User: The target is a Bacteroidota cAMP-binding domain, of the kind found in CRP or the regulatory subunits of cAMP-dependent protein kinases: MYDLLIGNIKELVPITEDESKLIQKSFEPVYLKKKQFLLQSGEYSNHMRFISQGCVKLYSIDELGAEHILQFGIGGWWINDLYAYLTQKPATFFIQAITPSTVLQIHRDRLNELFDKIHRLDRFFRIKTQNGYVALQERTINSMSQSAEQRYLDFLGRYRDIEQQIPQYMLASYLGVTPEHLSAIRKNIRDY

The starting design is a 64-residue minibinder: MEKISKSMYRIMQVAYELIKQQIEIIEKYAPKDNPQGKTQLERLRKQLPGFEEVLKEQEKARKQ

The predicted pose of the binder on its target:
């Protein structure tokens, strides 16, 4: 349950065995059935969240009722409405399970206490935040300079496990194309 | 109003600077009728004042 969380932290900062135990005690599991919400627009986001297992989406709904998927998440990933968490203003996004999922979360007050005991976690979360925004920047730039086919190929190269777990209309939404257009792209690529 | 932790303040500063950079990139390089760029820009522009407000309040609290 906690192996992915501890491994993810250890990739960026050293932690001792005692610190690892303290981190594990500080995170609580949340179990989600398919379509169950972890966060809904308008709620306050009081937790940092790490996906231990499953697949989730972070998305908003526009005035016409269309979903705009900002991010998918699978095991080993952090996911949050970070704006809402940091500013303590109401969430503008939903976090919802696509498949049955286990999410490890820590309340913001408990995380602050943990920073006092494990100072290097402050650096870990700063790096994770920076890397998350850099990845979003790269995705945005690529969307302005690449064809829909190239964006799909880049997605497969990075996120094949997600592609296998989500309906195609969600992937179309994420890539900024119609489902029909995505279907044509997939057919063209798969036949070779 | 309340001082947030030093760690959260630093994380918020990083997020704020990265959001500003993203807005500048989209404004400079996105074609005007690119739907993804437009959606991202609208989202980021909505978030920026919230970050600015909270950071400004935290700066005042930390100088006192």
């Amino acid at each position: 349950m906690y192996d992915l969380l501890i491994g993810n932290i250890k990739e960026l900062v050293p932690i001792t065995e005692d610190e690892s135990k303290l981190i594990q005690k500080s995170f609580e599991p949340v179990y989600l059935k398919k379509k169950q919400f972890l966060l809904q627009s308008g709620e306050y986001s009081n937790h940092m969240r790490f996906i231990s297992q499953g697949c989730v989406k972070l998305y908003s709904i526009d005035e016409l009722g269309a979903e705009h998927i900002l991010q998918f998440g699978i095991g080993g990933w952090w996911i949050n409405d970070l704006y809402a968490y940091l500013t303590q203003k109401p969430a503008t996004f939903f976090i919802q399970a696509i498949t049955p999922s286990t999410v490890l979360q820590i309340h913001r007050d408990r995380l602050n206490e943990l920073f006092d005991k494990i100072h290097r976690l402050d650096r870990f979360f700063r790096i994770k935040t920076q890397n998350g925004y850099v990845a979003l920047q790269e995705r945005t730039i690529n969307s302005m300079s690449q064809s829909a086919e190239q964006r799909y190929l880049d997605f497969l190269g990075r996120y094949r496990d997600i592609e296998q777990q989500i309906p195609q209309y969600m992937l179309a939404s994420y890539l900024g194309v119609t489902p029909e257009h995505l279907s044509a792209i997939r057919k063209n690529i798969r036949d070779y | 109003m309340e001082k947030i932790s030093k760690s959260m303040y630093r994380i918020m500063q990083v997020a704020y600077e990265l959001i500003k950079q993203q807005i500048e990139i989209i404004e400079k390089y996105a074609p005007k009728d690119n739907p993804q760029g437009k959606t991202q820009l609208e989202r980021l522009r909505k978030q920026l004042p919230g970050f600015e407000e909270v950071l400004k309040e935290q700066e005042k609290a930390r100088k006192q």

Where do they meet?

Expert: The binder's first helix lies along a mostly helical target surface that includes L86, F115, F125 and Y133. The following loop reaches target M144, and the second helix runs back past L70, F93, Y83 and T87. All structures and outcomes here are computer predictions, not measurements. Each step changes the binder and is compared with the baseline, the best design so far.

User: True or false: I11F strengthens binding to the target.

Expert: False; predicted binding gets weaker. Binder I11, in the first helix, rests against target L86, F125, R126 and T129. Phenylalanine reaches further, to M48 and L82, but leaves R126, and a distant hydrogen bond from binder Q36 to the target's Y174 backbone disappears. The ring may be bulky enough to shift the binder. I11 stays.

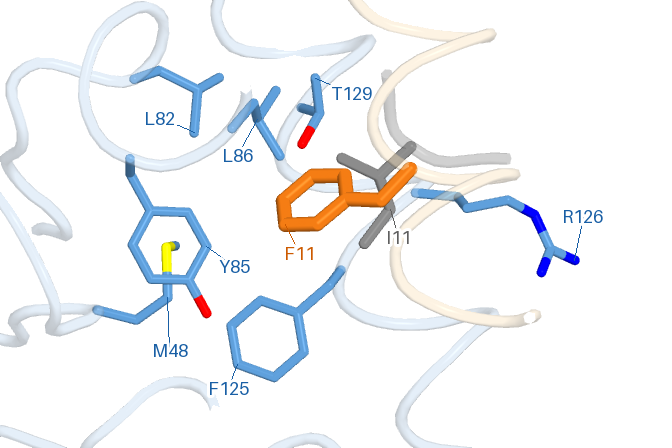
I11F near target L82, L86 and F125, with the old side chain gray, the new one orange and target residues blue. Only one of the repeated predictions is pictured each time, with dashes for its possible hydrogen bonds; the discussion ignores those that don't recur across predictions.

User: How does M8E compare with the baseline in affinity?

Expert: It is predicted to outperform the baseline, and replaces it. Methionine, early in the first helix, touches target Y85, L111 and F115. Glutamate trades those contacts for a salt bridge with R108 and a hydrogen bond to N112. This spot borders both greasy and polar groups, and pairing with the polar ones appears more valuable.

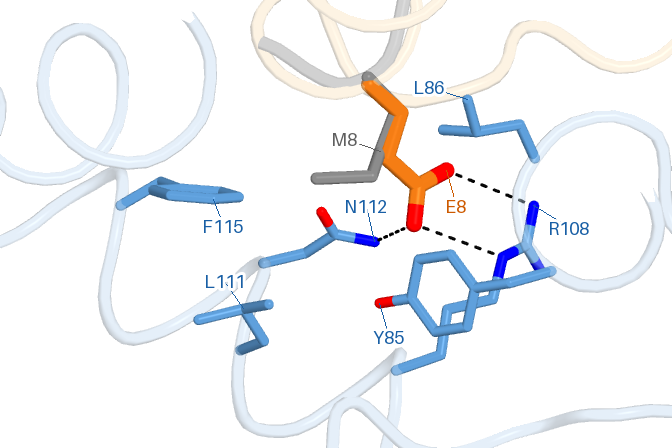
M8E among target Y85, R108, N112 and F115.

User: What does F51T do to recognition of the target?

Expert: Predicted recognition suffers greatly. Binder F51, in the second helix, covers target Y83, L86 and T87, whereas threonine only grazes Y83 and T87. At the binder's N-terminal end, S5 also loses hold of target N112. A small polar side chain probably leaves this largely hydrophobic patch unfilled, so F51 is kept.

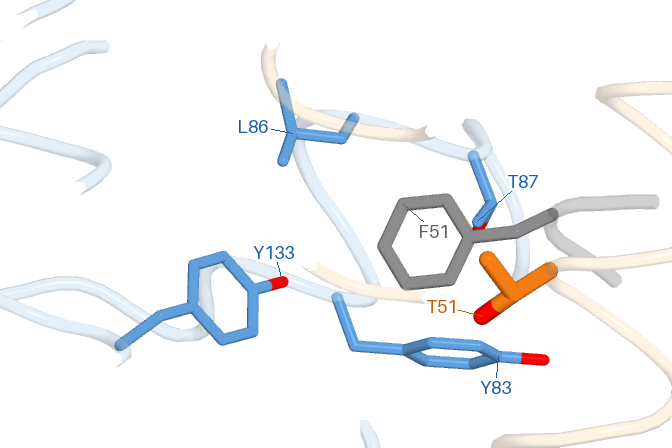
F51T beside target Y83, L86 and T87.

User: True or false: E8Y+Q40L improves binding.

Expert: False; modelled binding gets much weaker. Tyrosine hydrogen-bonds to target Y85 and the R108 backbone and touches F115, but gives up the salt bridge. In the second helix, leucine at 40 keeps glutamine's contact with target T140 and adds L136. Losing the charge pair may hurt, though this step cannot separate the changes. Neither is retained.

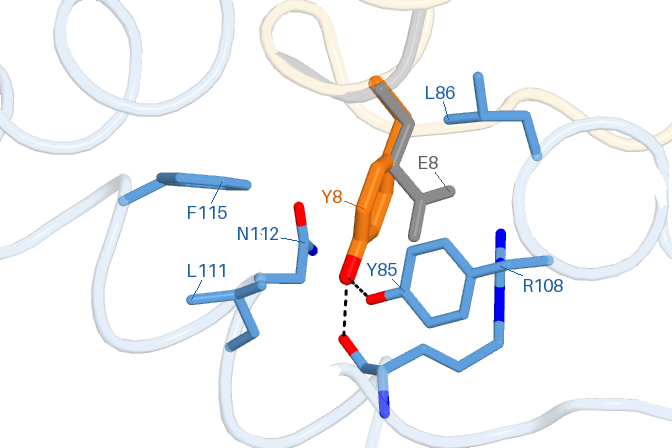
E8Y with target Y85, R108, N112 and F115.

User: How does V54L measure up against the baseline?

Expert: It falls far short in predicted affinity. Binder V54, late in the second helix, sits against target T87. With leucine, the binder cannot be placed reliably, so there are no new contacts to interpret. The longer side chain may not fit, but that is a guess. Valine remains.

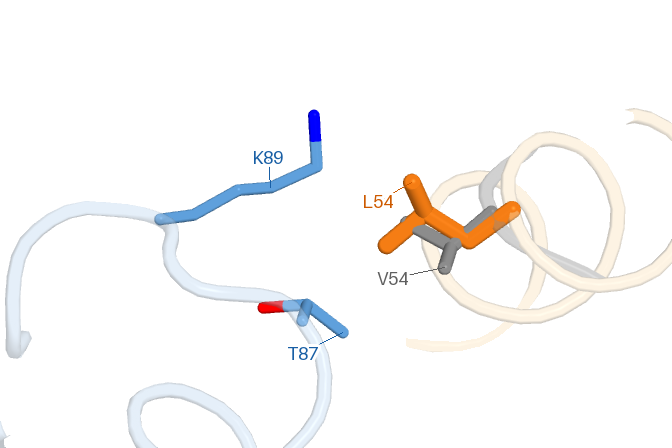
V54L near target T87 and K89.

User: What is the effect of R43L on recognition?

Expert: Recognition looks essentially the same in the prediction. Arginine, midway along the second helix, lies against target L70 and F93; leucine keeps only F93. The positive charge therefore seems dispensable here. With no gain, the baseline keeps R43.

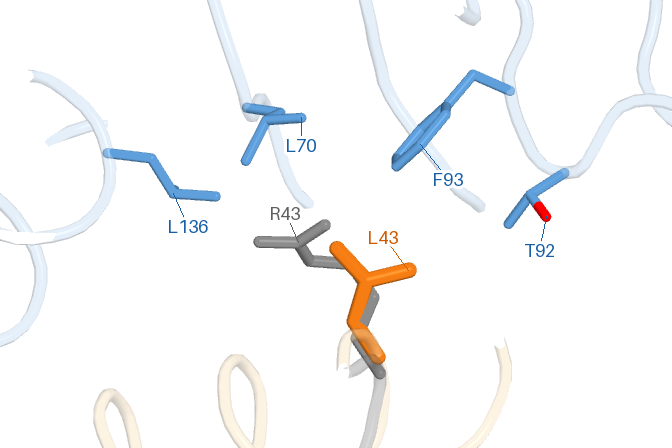
R43L alongside target L70 and F93.

User: True or false: L18H tightens binding.

Expert: False; computed binding is essentially unchanged. Leucine and histidine at this first-helix position both touch target Q130 and Y133. Those neighbours have polar groups as well as flat surfaces, which may explain why either side chain serves. L18 stays.

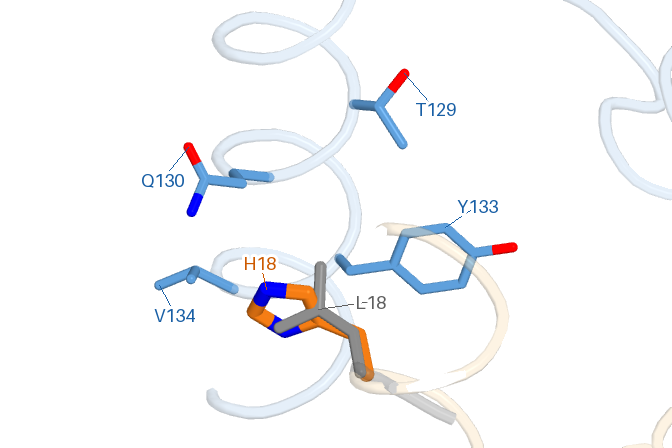
L18H next to target Q130 and Y133.

User: Where does M12I stand relative to the baseline?

Expert: Its expected affinity is far lower. Both side chains meet target L86 from the first helix, although the variant loses contacts between binder E8 and target N112, and binder V14 and target T129, while binder I11 gains some. The contacts do not explain so large a drop. Isoleucine, branched near the backbone, may adapt less well than flexible methionine, which is kept.

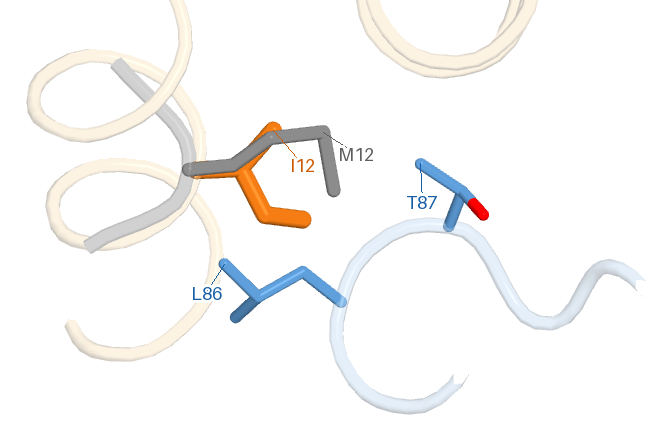
M12I by target L86 and T87.

User: How does Q40L alone affect recognition?

Expert: Predicted recognition suffers. Leucine again adds target L136 to the T140 contact, but binder Q36 loses its hydrogen bond to target S143, and binder R43 moves from target L70 to S60. The extra hydrophobic contact may come at its neighbours' expense, and Q40 stays. The drop is smaller than with E8Y+Q40L, suggesting that tyrosine added to that loss.

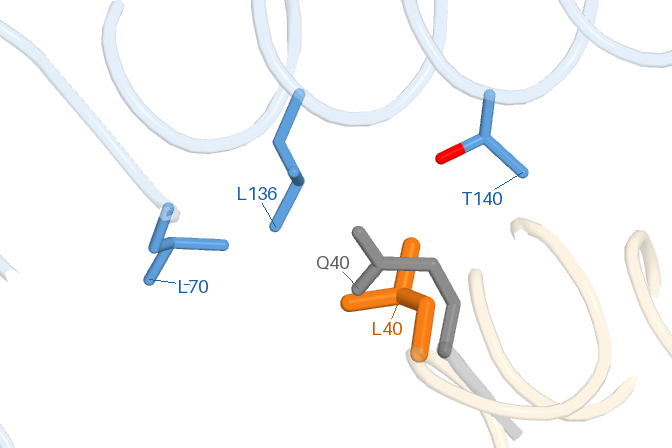
Q40L with target L70, L136 and T140.

User: True or false: Q36W+G50F strengthens binding.

Expert: False; predicted binding is much weaker. In the baseline, binder Q36 hydrogen-bonds to target S143 and the L175 backbone, while G50, further along the second helix, only brushes target Y83, T87 and K89. With both aromatic rings added, no dependable bound arrangement emerges. Crowding or lost hydrogen bonds could be responsible, but neither change can be singled out. Both are dropped.

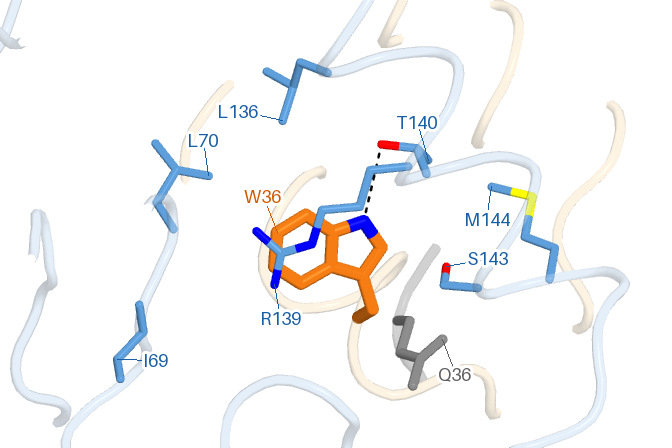
Q36W near target R139, T140, S143 and M144.

User: How does A15L compare with the baseline?

Expert: It falls short in modelled affinity. Binder A15 faces target Y133 from the middle of the first helix. Leucine also reaches L82, but contacts rearrange along the helix, with binder V14 leaving target R126 and T129 and binder E8 leaving N112. A small side chain probably lets the helix sit closer, so alanine remains.

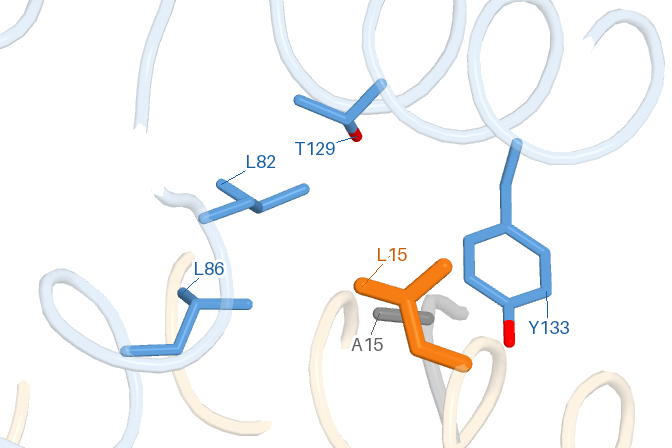
A15L among target L82, L86 and Y133.

User: What does S7P+Q47H do to recognition?

Expert: Predicted recognition improves, and both changes enter the baseline. At the start of the first helix, where proline is often tolerated, P7 keeps serine's contacts with target F115 and D122 but loses the hydrogen bond to D122. In the second helix, H47 keeps glutamine's contact with target Y83, adds F93 and hydrogen-bonds to T92. A stiffer helix start or a ring among aromatic neighbours could help; the credit belongs to the pair.

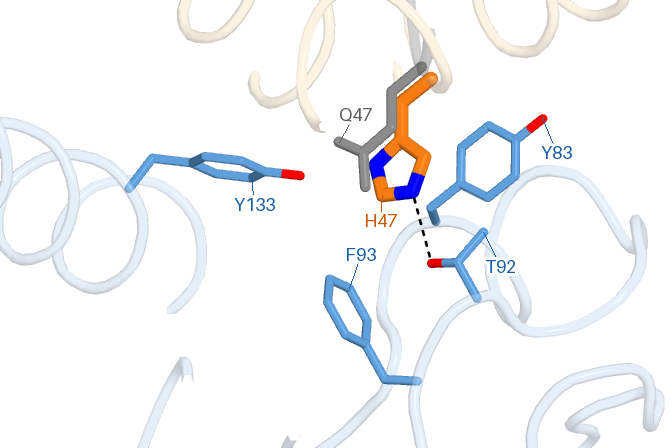
Q47H with target Y83, T92 and F93.

User: True or false: R43K makes binding stronger.

Expert: False; computed binding gets weaker, and R43 stays. In this baseline, arginine touches target L70 and F93 and hydrogen-bonds to the H68 backbone. Lysine retains the charge but only skims S60 and F93. Since leucine holds on to F93 and is tolerated in the earlier baseline, contact with that ring may matter more than charge.

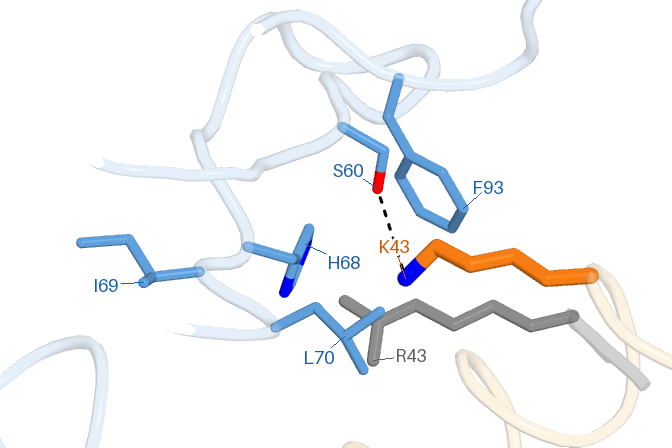
R43K near target S60, H68, L70 and F93.

User: How does Q40L compare now that the baseline has P7 and H47?

Expert: It again falls short in predicted affinity. Leucine touches target L136 as well as T140, but binder R43 loses its hydrogen bond to the target's H68 backbone, and binder I11 loses target R126 and T129. In both backgrounds, the added contact seems to disturb others. Glutamine is retained.

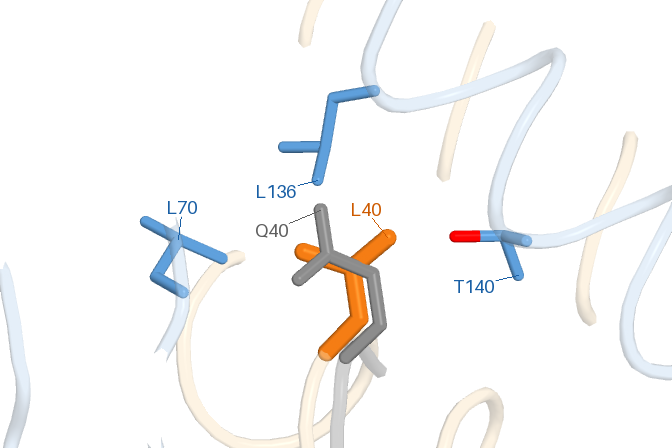
Q40L beside target L70, L136 and T140.

User: What effect does I19T have on recognition?

Expert: Modelled recognition improves, and T19 joins the baseline. Isoleucine in the first helix presses against target Y133, which threonine hardly reaches. Elsewhere, binder E8 gains a hydrogen bond to target Y85, while a few other contacts vanish. Less bulk may let the helix settle, but the contacts give no clear explanation.

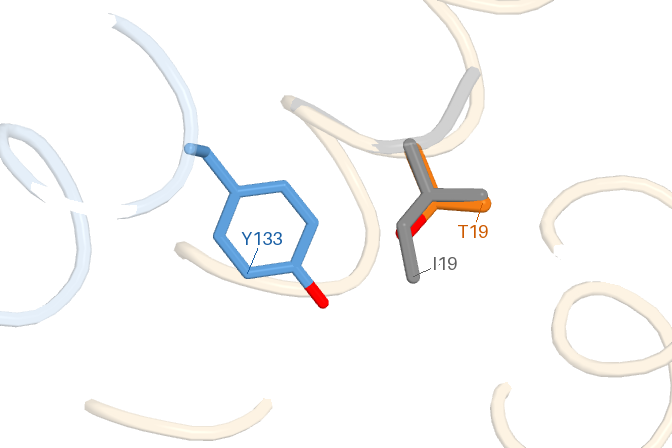
I19T next to target Y133.

User: Which design is best overall?

Expert: The one carrying S7P+M8E+I19T+Q47H, which has a confidently modelled interface and is predicted to bind far better than the start: MEKISKPEYRIMQVAYELTKQQIEIIEKYAPKDNPQGKTQLERLRKHLPGFEEVLKEQEKARKQ

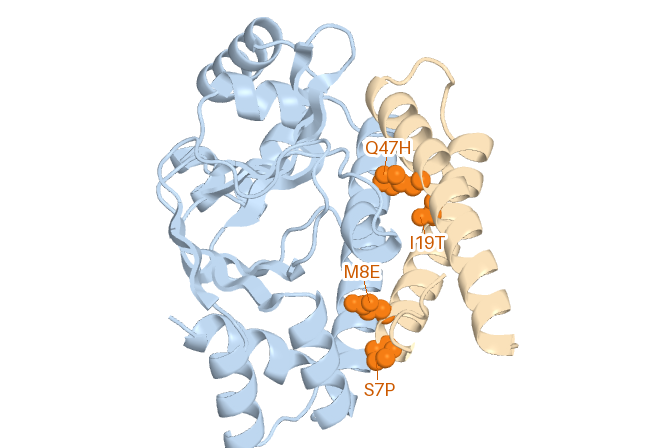
The whole final complex, with the target pale blue, the binder pale orange and side chains that differ from the start as orange spheres.

User: What does this target want from a binder?

Expert: The predictions favor a closely fitted hydrophobic core with polar contacts at its edges. Binder I11 and M12 meet target L86, F51 supplies a large ring over target Y83, L86 and T87, and compact V54 adjoins T87. At the edge, binder position 8 does best with glutamate, paired with target R108.

Facing target Y133, the predictions favor small residues at binder positions 15 and 19, while 18 accepts leucine or histidine. Position 40 prefers glutamine to leucine, and 43 seems to need a side chain that lies against target F93. P7 and H47 are supported only as a pair. Binder Q36 hydrogen-bonds to target S143, though it is never changed alone.

The predictions argue against adding bulk at 11, 15 or 54, replacing F51 with threonine, or combining Q36W+G50F. Even conservative swaps such as M12I and R43K fare poorly, and touching more of the target does not by itself improve predicted binding.